The target is TsaE from Silvanigrellales, a protein involved in making the tRNA modification threonylcarbamoyladenosine. Its binding site combines aromatic and aliphatic side chains with many acidic ones, spread over strands, loops and a helical stretch.

Target sequence: MSEINNFKLNFEKLMSQNPNDSLAEINLSFHEIPEFAKIICANLEPGDWLFLDGDLGSGKTAFTKELSISLGANEFSTSPTFSILNSELLNPLKGIKNSKILKLIHLDLYRLKNGKELIYLGLENEFNLNSSICVFEWPYNVEEEDFETLFKVTKCSRPKRIIEILINLNSDSSSRNYTVKKIL

The starting design is a helical, 69-residue minibinder: MTPDERRKYEDRRESMLILYGGDLEDPEVRARFLAIAERFRADEPSGEYARELLRLGEEALARQRAARR

Modelled complex:
């Protein structure tokens, strides 16, 4: 067995705990991203936010595509658009589990000029605690105050959990380190 | 991303992690949090983000102290 089965057990344990300094970590090749995405998907619930962080070329887009497929998206429907916020309808019967997640909302915050613009993206009309999840790329391009303003001004629901996934290219340039933390 | 932009990005990450799950009664954690707030003040002259960060930190610390009782 494998490091990936050990990661799966560590991640499941992490998700059953309150947020703390614990993390789950693994090194994977690009070809292992689909299996990694399935493990993440198996532990997601409606109302979750994923914070994806990592340098350009780290694999965030590939992970997001594989995650959406695992959640029940059509394999050809995860292409980026010109919008900062894009939403995708899911069919849980096509996914790896019969989840209650019916929509994936993808935000690329690298494209924001100003964190104060967060409230104009319309997230309050897309995010539903009972049926959707959000994936944020470059989540720390905004301040904590910008999220607080989003919740207070637009009445956008607060997430129940926030899971951070850091993706770093290793020095061998072919494998990547994945670090996962439950931060809320 | 320039080195300065990277530093600001990492500061925002660290402050958010501390607010959500950091032990603000730990002097080392508190010192890191306050140092980030001072850099926010230098980065944004109105002081709005620094003041809000400090306010959120005081709320988090109060919650931690109440839970210990």
């Amino acid at each position: 067995m494998s490091e990936i089965n050990n990661f799966k057990l560590n991640f499941e344990k992490l998700m059953s705990q309150n947020p703390n300094d614990s993390l789950a970590e693994i090194n994977l090749s690009f070809h292992e991203i689909p299996e990694f995405a399935k493990i993440i998907c198996a532990n997601l619930e409606p109302g979750d936010w994923l914070f994806l962080d990592g340098d350009l070329g780290s694999g965030k887009t590939a992970f997001t595509k594989e995650l959406s497929i695992s959640l029940g998206a059509n394999e050809f429907s995860t292409s980026p658009t010109f919008s900062i916020l894009n939403s995708e309808l899911l069919n849980p019967l096509k996914g790896i589990k019969n989840s209650k997640i019916l929509k994936l909302i993808h935000l690329d915050l690298y494209r924001l000029k100003n964190g104060k613009e967060l409230i104009y993206l319309g997230l309050e009309n897309e995010f539903n605690l009972n049926s959707s999840i959000c994936v944020f790329e470059w989540p720390y391009n905004v301040e904590e105050e910008d999220f607080e303003t989003l919740f207070k001004v637009t009445k956008c629901s607060r997430p129940k959990r926030i899971i951070e996934i850091l993706i770093n290219l290793n020095s061998d340039s072919s494998s990547r380190n994945y670090t996962v933390k439950k931060i809320l | 991303m320039t080195p300065d932009e990277r530093r600001k990005y990492e500061d925002r990450r660290e402050s958010m992690l501390i607010l959500y799950g950091g032990d603000l009664e730990d002097p080392e954690v508190r010192a890191r949090f306050l140092a980030i707030a001072e850099r926010f003040r230098a980065d944004e002259p109105s002081g709005e983000y620094a003041r809000e960060l400090l306010r959120l930190g005081e709320e988090a610390l109060a919650r931690q102290r109440a839970a210990r009782r």

All structures and binding effects here are computed predictions, not laboratory measurements. Each mutant is built on the best design so far, called the reference, and compared with it. Substitutions are always in the binder.

## Mutant 1

L17, in binder helix 1, rests on target I183. In helix 3, E48 lies near target E145, and Y49 touches target E143 and E145. Would dropping L17->W + E48->R + Y49->W mean missing a better binder?

No, predicted binding declines. W17 hydrogen-bonds to target E164 and R48 pairs with E145, but W49 loses E145 and binder R13 loses its salt bridge to E164. The bulky tryptophans may displace more than they add.

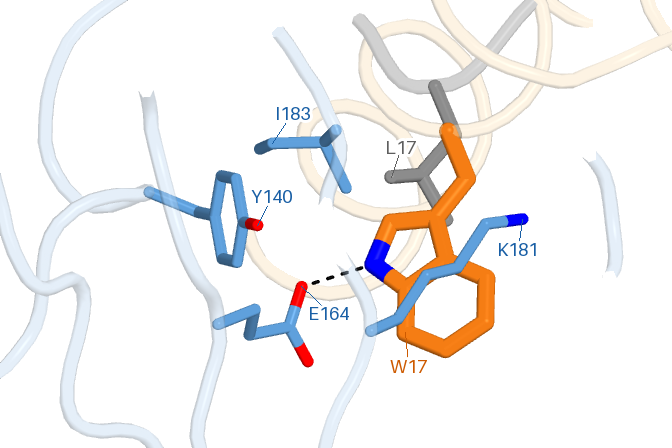
L17->W near target E164, K181 and I183, with the old side chain gray, the new one orange and target residues blue. The close-ups each come from a single predicted structure, whose polar contacts are dashed; the description keeps to bonds found in a majority of the models.

## Mutant 2

How would Y49->H alone, shrinking the ring that lies against target E143 and E145, change engagement?

Predicted engagement weakens sharply, and the binder has no reliable placement. Histidine probably cannot cover the surface that tyrosine does.

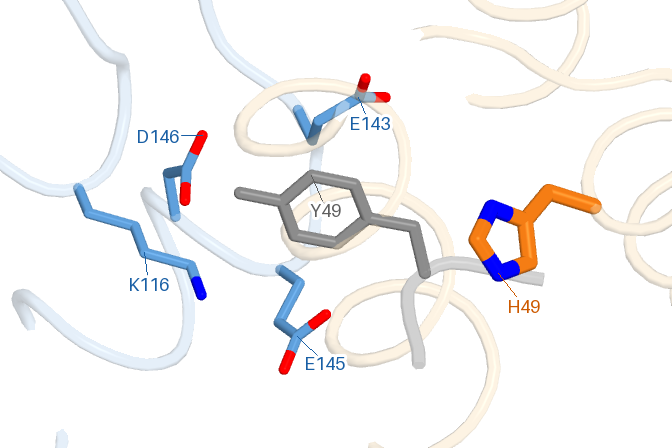
Y49->H, overlaid on the reference pose, near target E143 and E145.

## Mutant 3

Binder E48 holds a negative charge near target E145. Should E48->N count as a gain-of-binding substitution?

Yes, the predicted gain is large, and this becomes the reference. N48 makes no lasting contact, while binder S15 and the M16 backbone gain hydrogen bonds to target E144, and M16 reaches target F51. Relief of repulsion is the likely cause, a benefit the tryptophans may have masked in mutant 1.

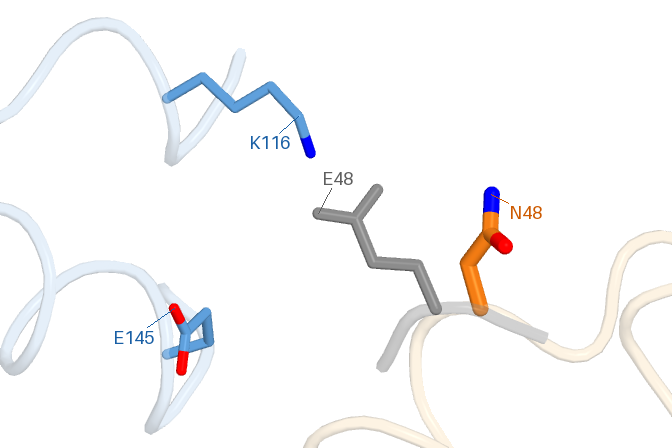
E48->N beside target K116 and E145.

## Mutant 4

Binder Y20 now leans on target I162 and I183, while Y49 touches E143 and hydrogen-bonds to E144. Is Y20->T + Y49->N harmful or helpful?

Very harmful, the prediction says. T20 bonds to the target's I183 backbone, but N49 only grazes E143, and the hydrogen bonds to E144 disappear. Small polar groups seem poor replacements for these rings.

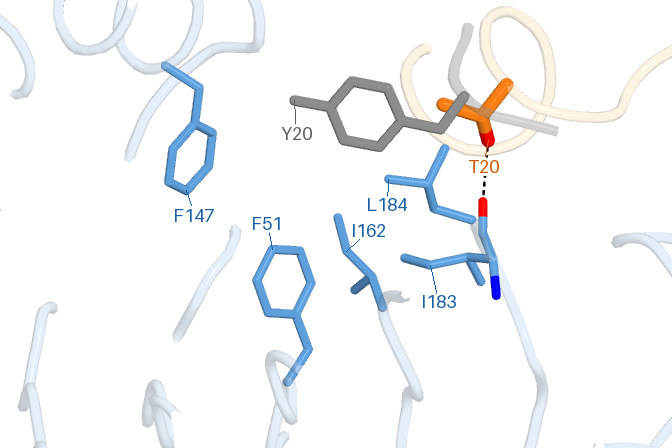
Y20->T near target F51, I162 and I183.

## Mutant 5

Binder Y9 hydrogen-bonds to target D53 and nestles against W138, Y140 and N141; binder S15 bonds to E144. Does Y9->R + S15->V give better affinity than the reference?

No, predicted affinity is far poorer, with no trustworthy arrangement to inspect. Valine lacks serine's hydrogen-bonding hydroxyl, which may contribute.

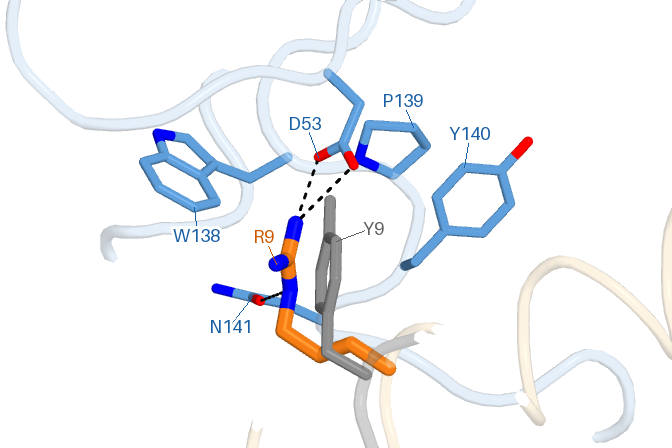
Y9->R near target D53, W138 and Y140.

## Mutant 6

Binder R12 bonds to the target's Y140 backbone and touches E143. Binder E52 sits near target E145, and L53 meets target E144. True or false: R12->E + E52->R + L53->Y would outperform the reference.

False, it is predicted to fall far short, and its placement is uncertain. A new acid beside target E143 is plausibly repelled, though any of the substitutions could be responsible.

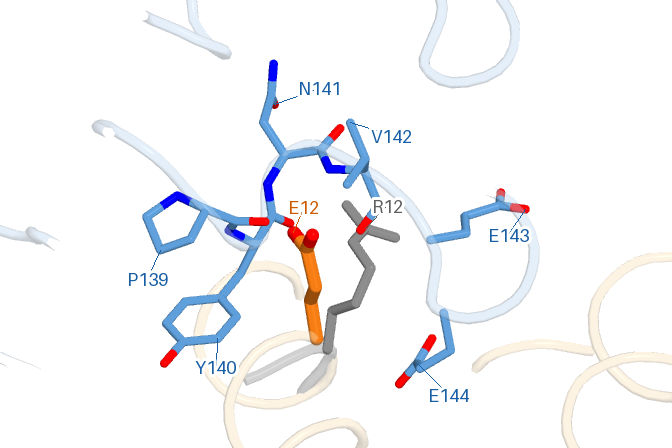
R12->E, overlaid on the reference pose, near target Y140 and E143.

## Mutant 7

Binder Y9 sits by target D53 and W138, and L17 touches target Y140 and I183. Binder R55 pairs with target E145, close to K152. Would skipping Y9->L + L17->I + R55->M mean overlooking an improvement?

No, computed binding falls steeply, leaving no dependable complex. These nonpolar replacements cannot keep the hydrogen bond or salt bridge, which may be why.

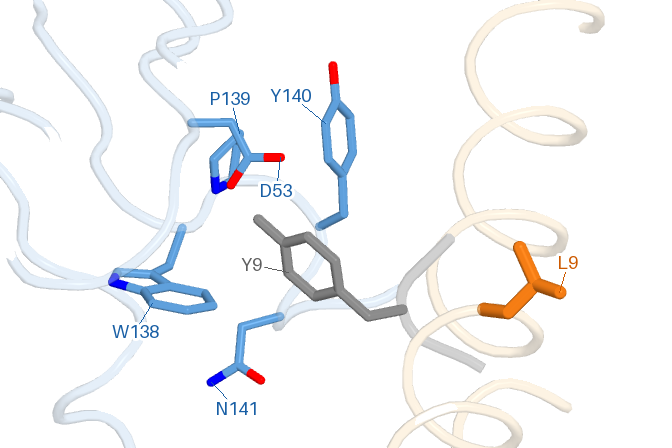
Y9->L, overlaid on the reference pose, near target D53 and W138.

## Mutant 8

Binder Y20 contacts target I162 and I183, and Y49 contacts E143 and E144. How would Y20->F + Y49->S change engagement?

It weakens modelled engagement. F20 meets target I162 and L184, and S49 hydrogen-bonds to E143, but binder M16 leaves target F51 and binder R55 loses its salt bridge. Since phenylalanine preserves hydrophobic contact, the missing ring at 49 is the likelier cost.

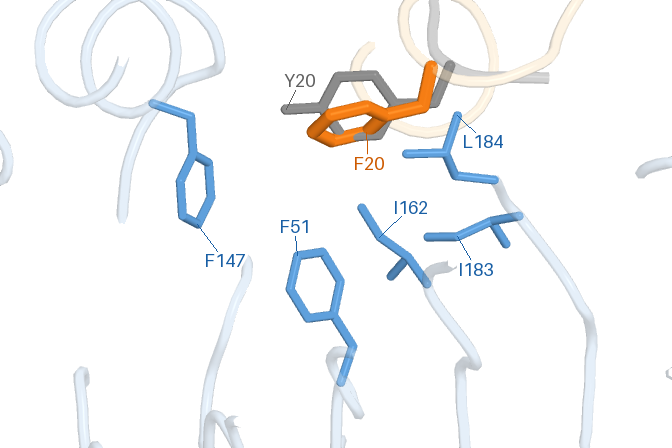
Y20->F near target I162, I183 and L184.

## Mutant 9

Binder R6 forms a salt bridge with target D55, and R12 holds the target's Y140 backbone. Is R6->Q + R12->L a gain-of-binding mutant?

No, the predicted loss is large, and no clear binding mode emerges. Removing two positive charges probably suits this acidic surface poorly.

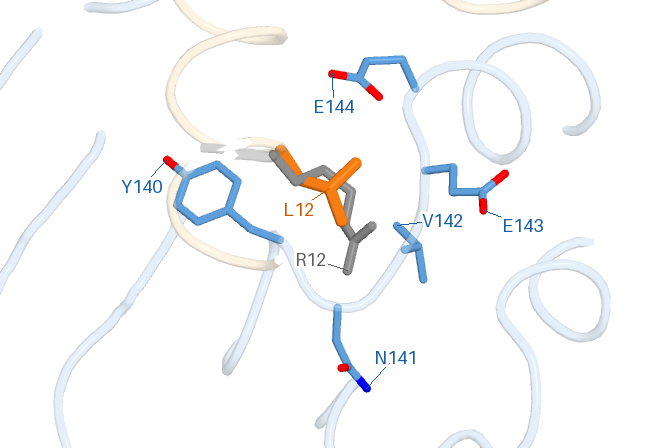
R12->L, overlaid on the reference pose, near target Y140 and E143.

## Mutant 10

Binder R12, L19 and E52 face target Y140, E144 and E145, respectively. Does R12->P + L19->V + E52->R harm or help?

It appears very harmful in the prediction, which cannot settle on a placement. Proline removes arginine's hydrogen bond and may also distort helix 1.

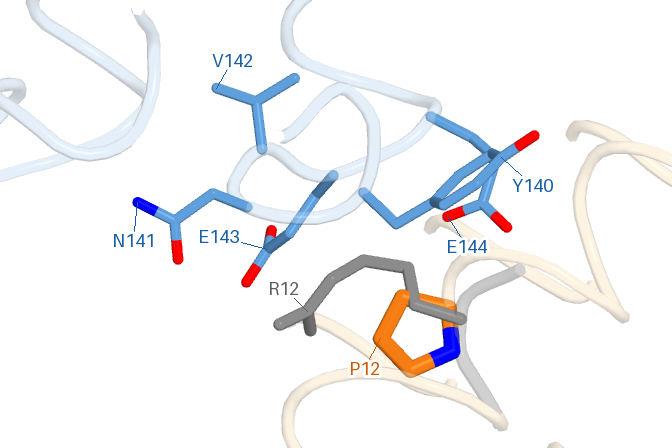
R12->P, overlaid on the reference pose, near target Y140 and E144.

## Mutant 11

Binder R13 pairs with target E164, M16 nestles among target F51, Y140, E144 and F147, and binder L53 touches E144. Does R13->K + M16->R + L53->I improve affinity?

No, expected affinity is much poorer. K13 pairs with target D53 and R16 with E144, but I53 hardly reaches E144, and binder S15 and Y49 lose their hydrogen bonds to it. Arginine may be costly in methionine's largely aromatic niche, even with a salt bridge.

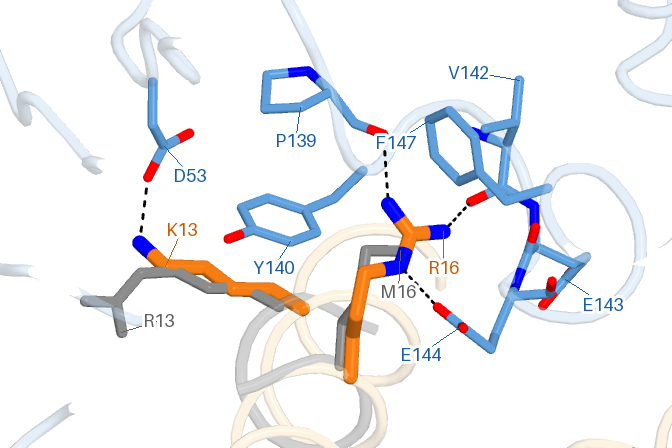
M16->R + R13->K near target D53, Y140, E144 and F147.

## Mutant 12

Binder Y9 and Y49 hydrogen-bond to target D53 and E144, respectively. True or false: Y9->F + Y49->K would bind better than the reference.

False, it is predicted to do far worse, with no credible docking. Both hydroxyls are gone, and a positive charge may not compensate for the ring at 49.

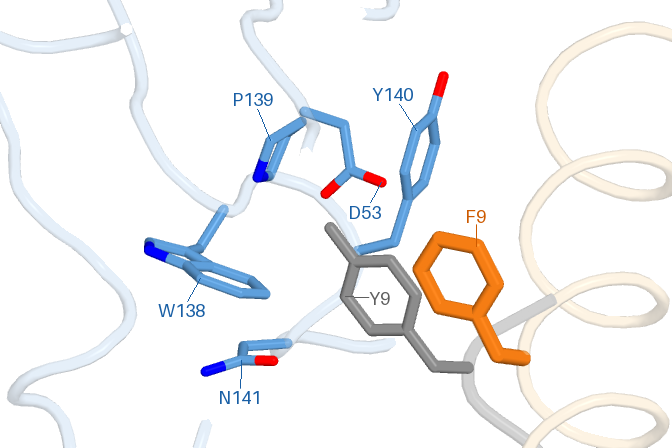
Y9->F near target D53, W138 and Y140.

## Mutant 13

Y9->R alone replaces the ring lying against target D53, W138, Y140 and N141. Would dropping it mean missing a better binder?

No, modelled binding declines. R9 forms salt bridges with target D53 and D55 but gives up Y140 and N141, and binder M1 leaves W138. The charge pairs apparently do not repay the lost packing.

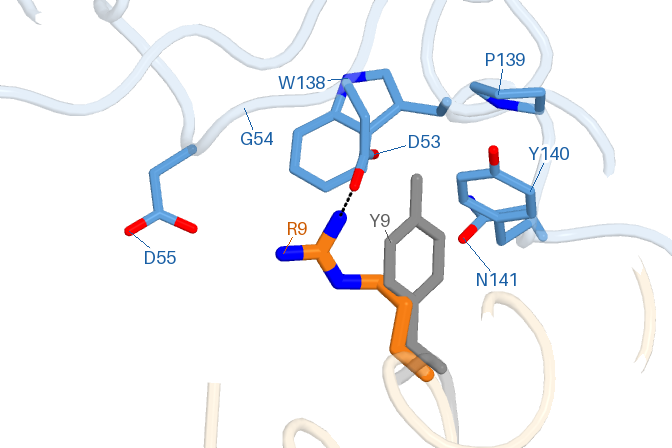
Y9->R near target D53, D55 and W138.

## Mutant 14

Binder Y9 bonds to target D53, Y20 touches target I162 and I183, and binder E52 faces the like-charged E145. How would Y9->R + Y20->F + E52->R change engagement?

It strengthens predicted engagement and becomes the reference. R9 pairs with target D53 and D55, F20 settles among target F51, F147, F151 and I162, and R52 bridges E143 and E145. Binder E59 and R63 gain salt bridges to target K152 and E148, respectively.

Each substitution has appeared in a losing mutant, so context matters. Better burial at 20 and charge matching at 52 are plausible causes, but neither is tested alone.

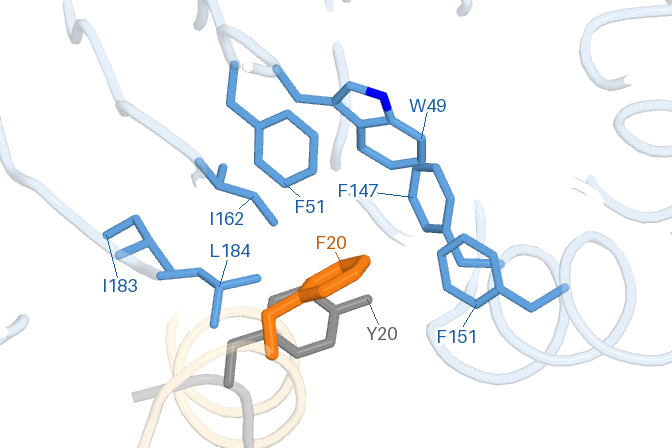
Y20->F among target F51, F147, F151 and I162.

## Mutant 15

Binder R12 now bonds to the target's V142 backbone, R52 pairs with E143 and E145, and E59 with K152. Should R12->K + R52->E + E59->Q count as a gain in binding?

No, it brings a large computed loss. Although K12 pairs with target E143, Q59 only brushes K152, E52 again confronts E145, and binder R55 loses its salt bridge. Restored repulsion probably contributes.

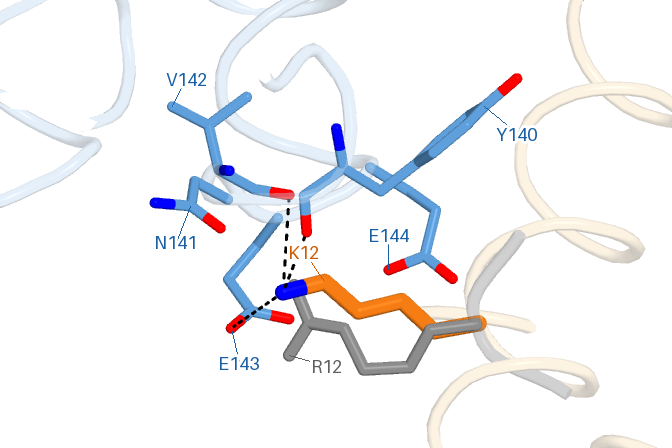
R12->K near target Y140, V142 and E143.

## Mutant 16

Binder L17 rests against target Y140 and I183, while R32, in helix 2, skims target D21. Is L17->H + R32->K harmful or helpful?

Helpful, according to the prediction, and both are kept. H17 hydrogen-bonds to target Y140 and E164 while still touching I183. K32 has no persistent contact, and binder R9 loses target D55. Histidine is the likelier contributor: unlike tryptophan in mutant 1, it reaches E164 with binder R13's salt bridge intact.

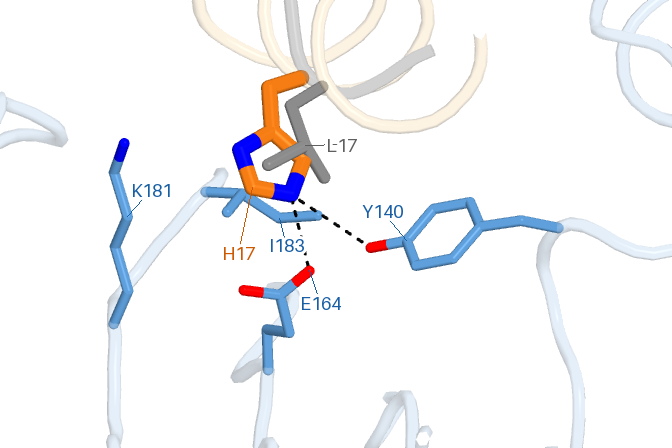
L17->H near target Y140, E164 and I183.

## What the target favors

The best design is mutant 16, carrying Y9->R + L17->H + Y20->F + R32->K + E48->N + E52->R and predicted to bind far better than the start.

Final sequence: MTPDERRKREDRRESMHILFGGDLEDPEVRAKFLAIAERFRADEPSGNYARRLLRLGEEALARQRAARR

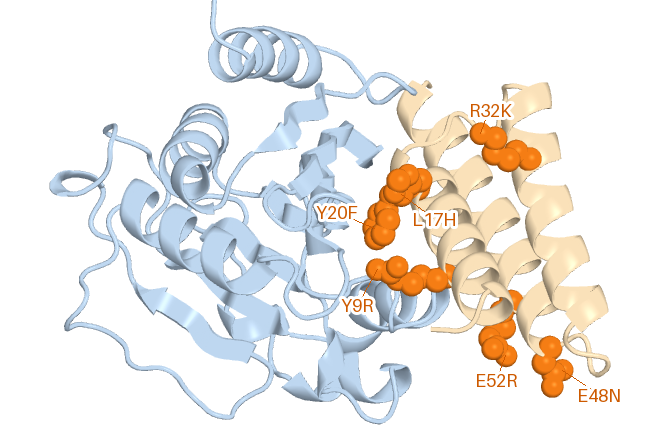
The final complex, with the target pale blue, the binder pale orange and side chains that differ from the start as orange spheres.

In binder helix 1, the predictions favor hydrophobic M16 and F20 against the target's aromatic patch around F147. Around them belong polar partners: R12 for the target's Y140 backbone, S15 for E144, and R13 and a compact H17 for E164. Position 9 meets target D53 with tyrosine or arginine, though arginine succeeds only alongside other substitutions.

In helix 3, they favor tyrosine at 49, a neutral residue at 48, and arginines at 52 and 55 facing the target's acidic E143 to E145 stretch. They argue against acids at 48 and 52 and against replacing Y49. Less certainly, since the evidence comes from combined substitutions, they discourage replacing R12 or putting a charge at 16. A new salt bridge is no guarantee of better predicted binding when it costs existing packing or hydrogen bonds.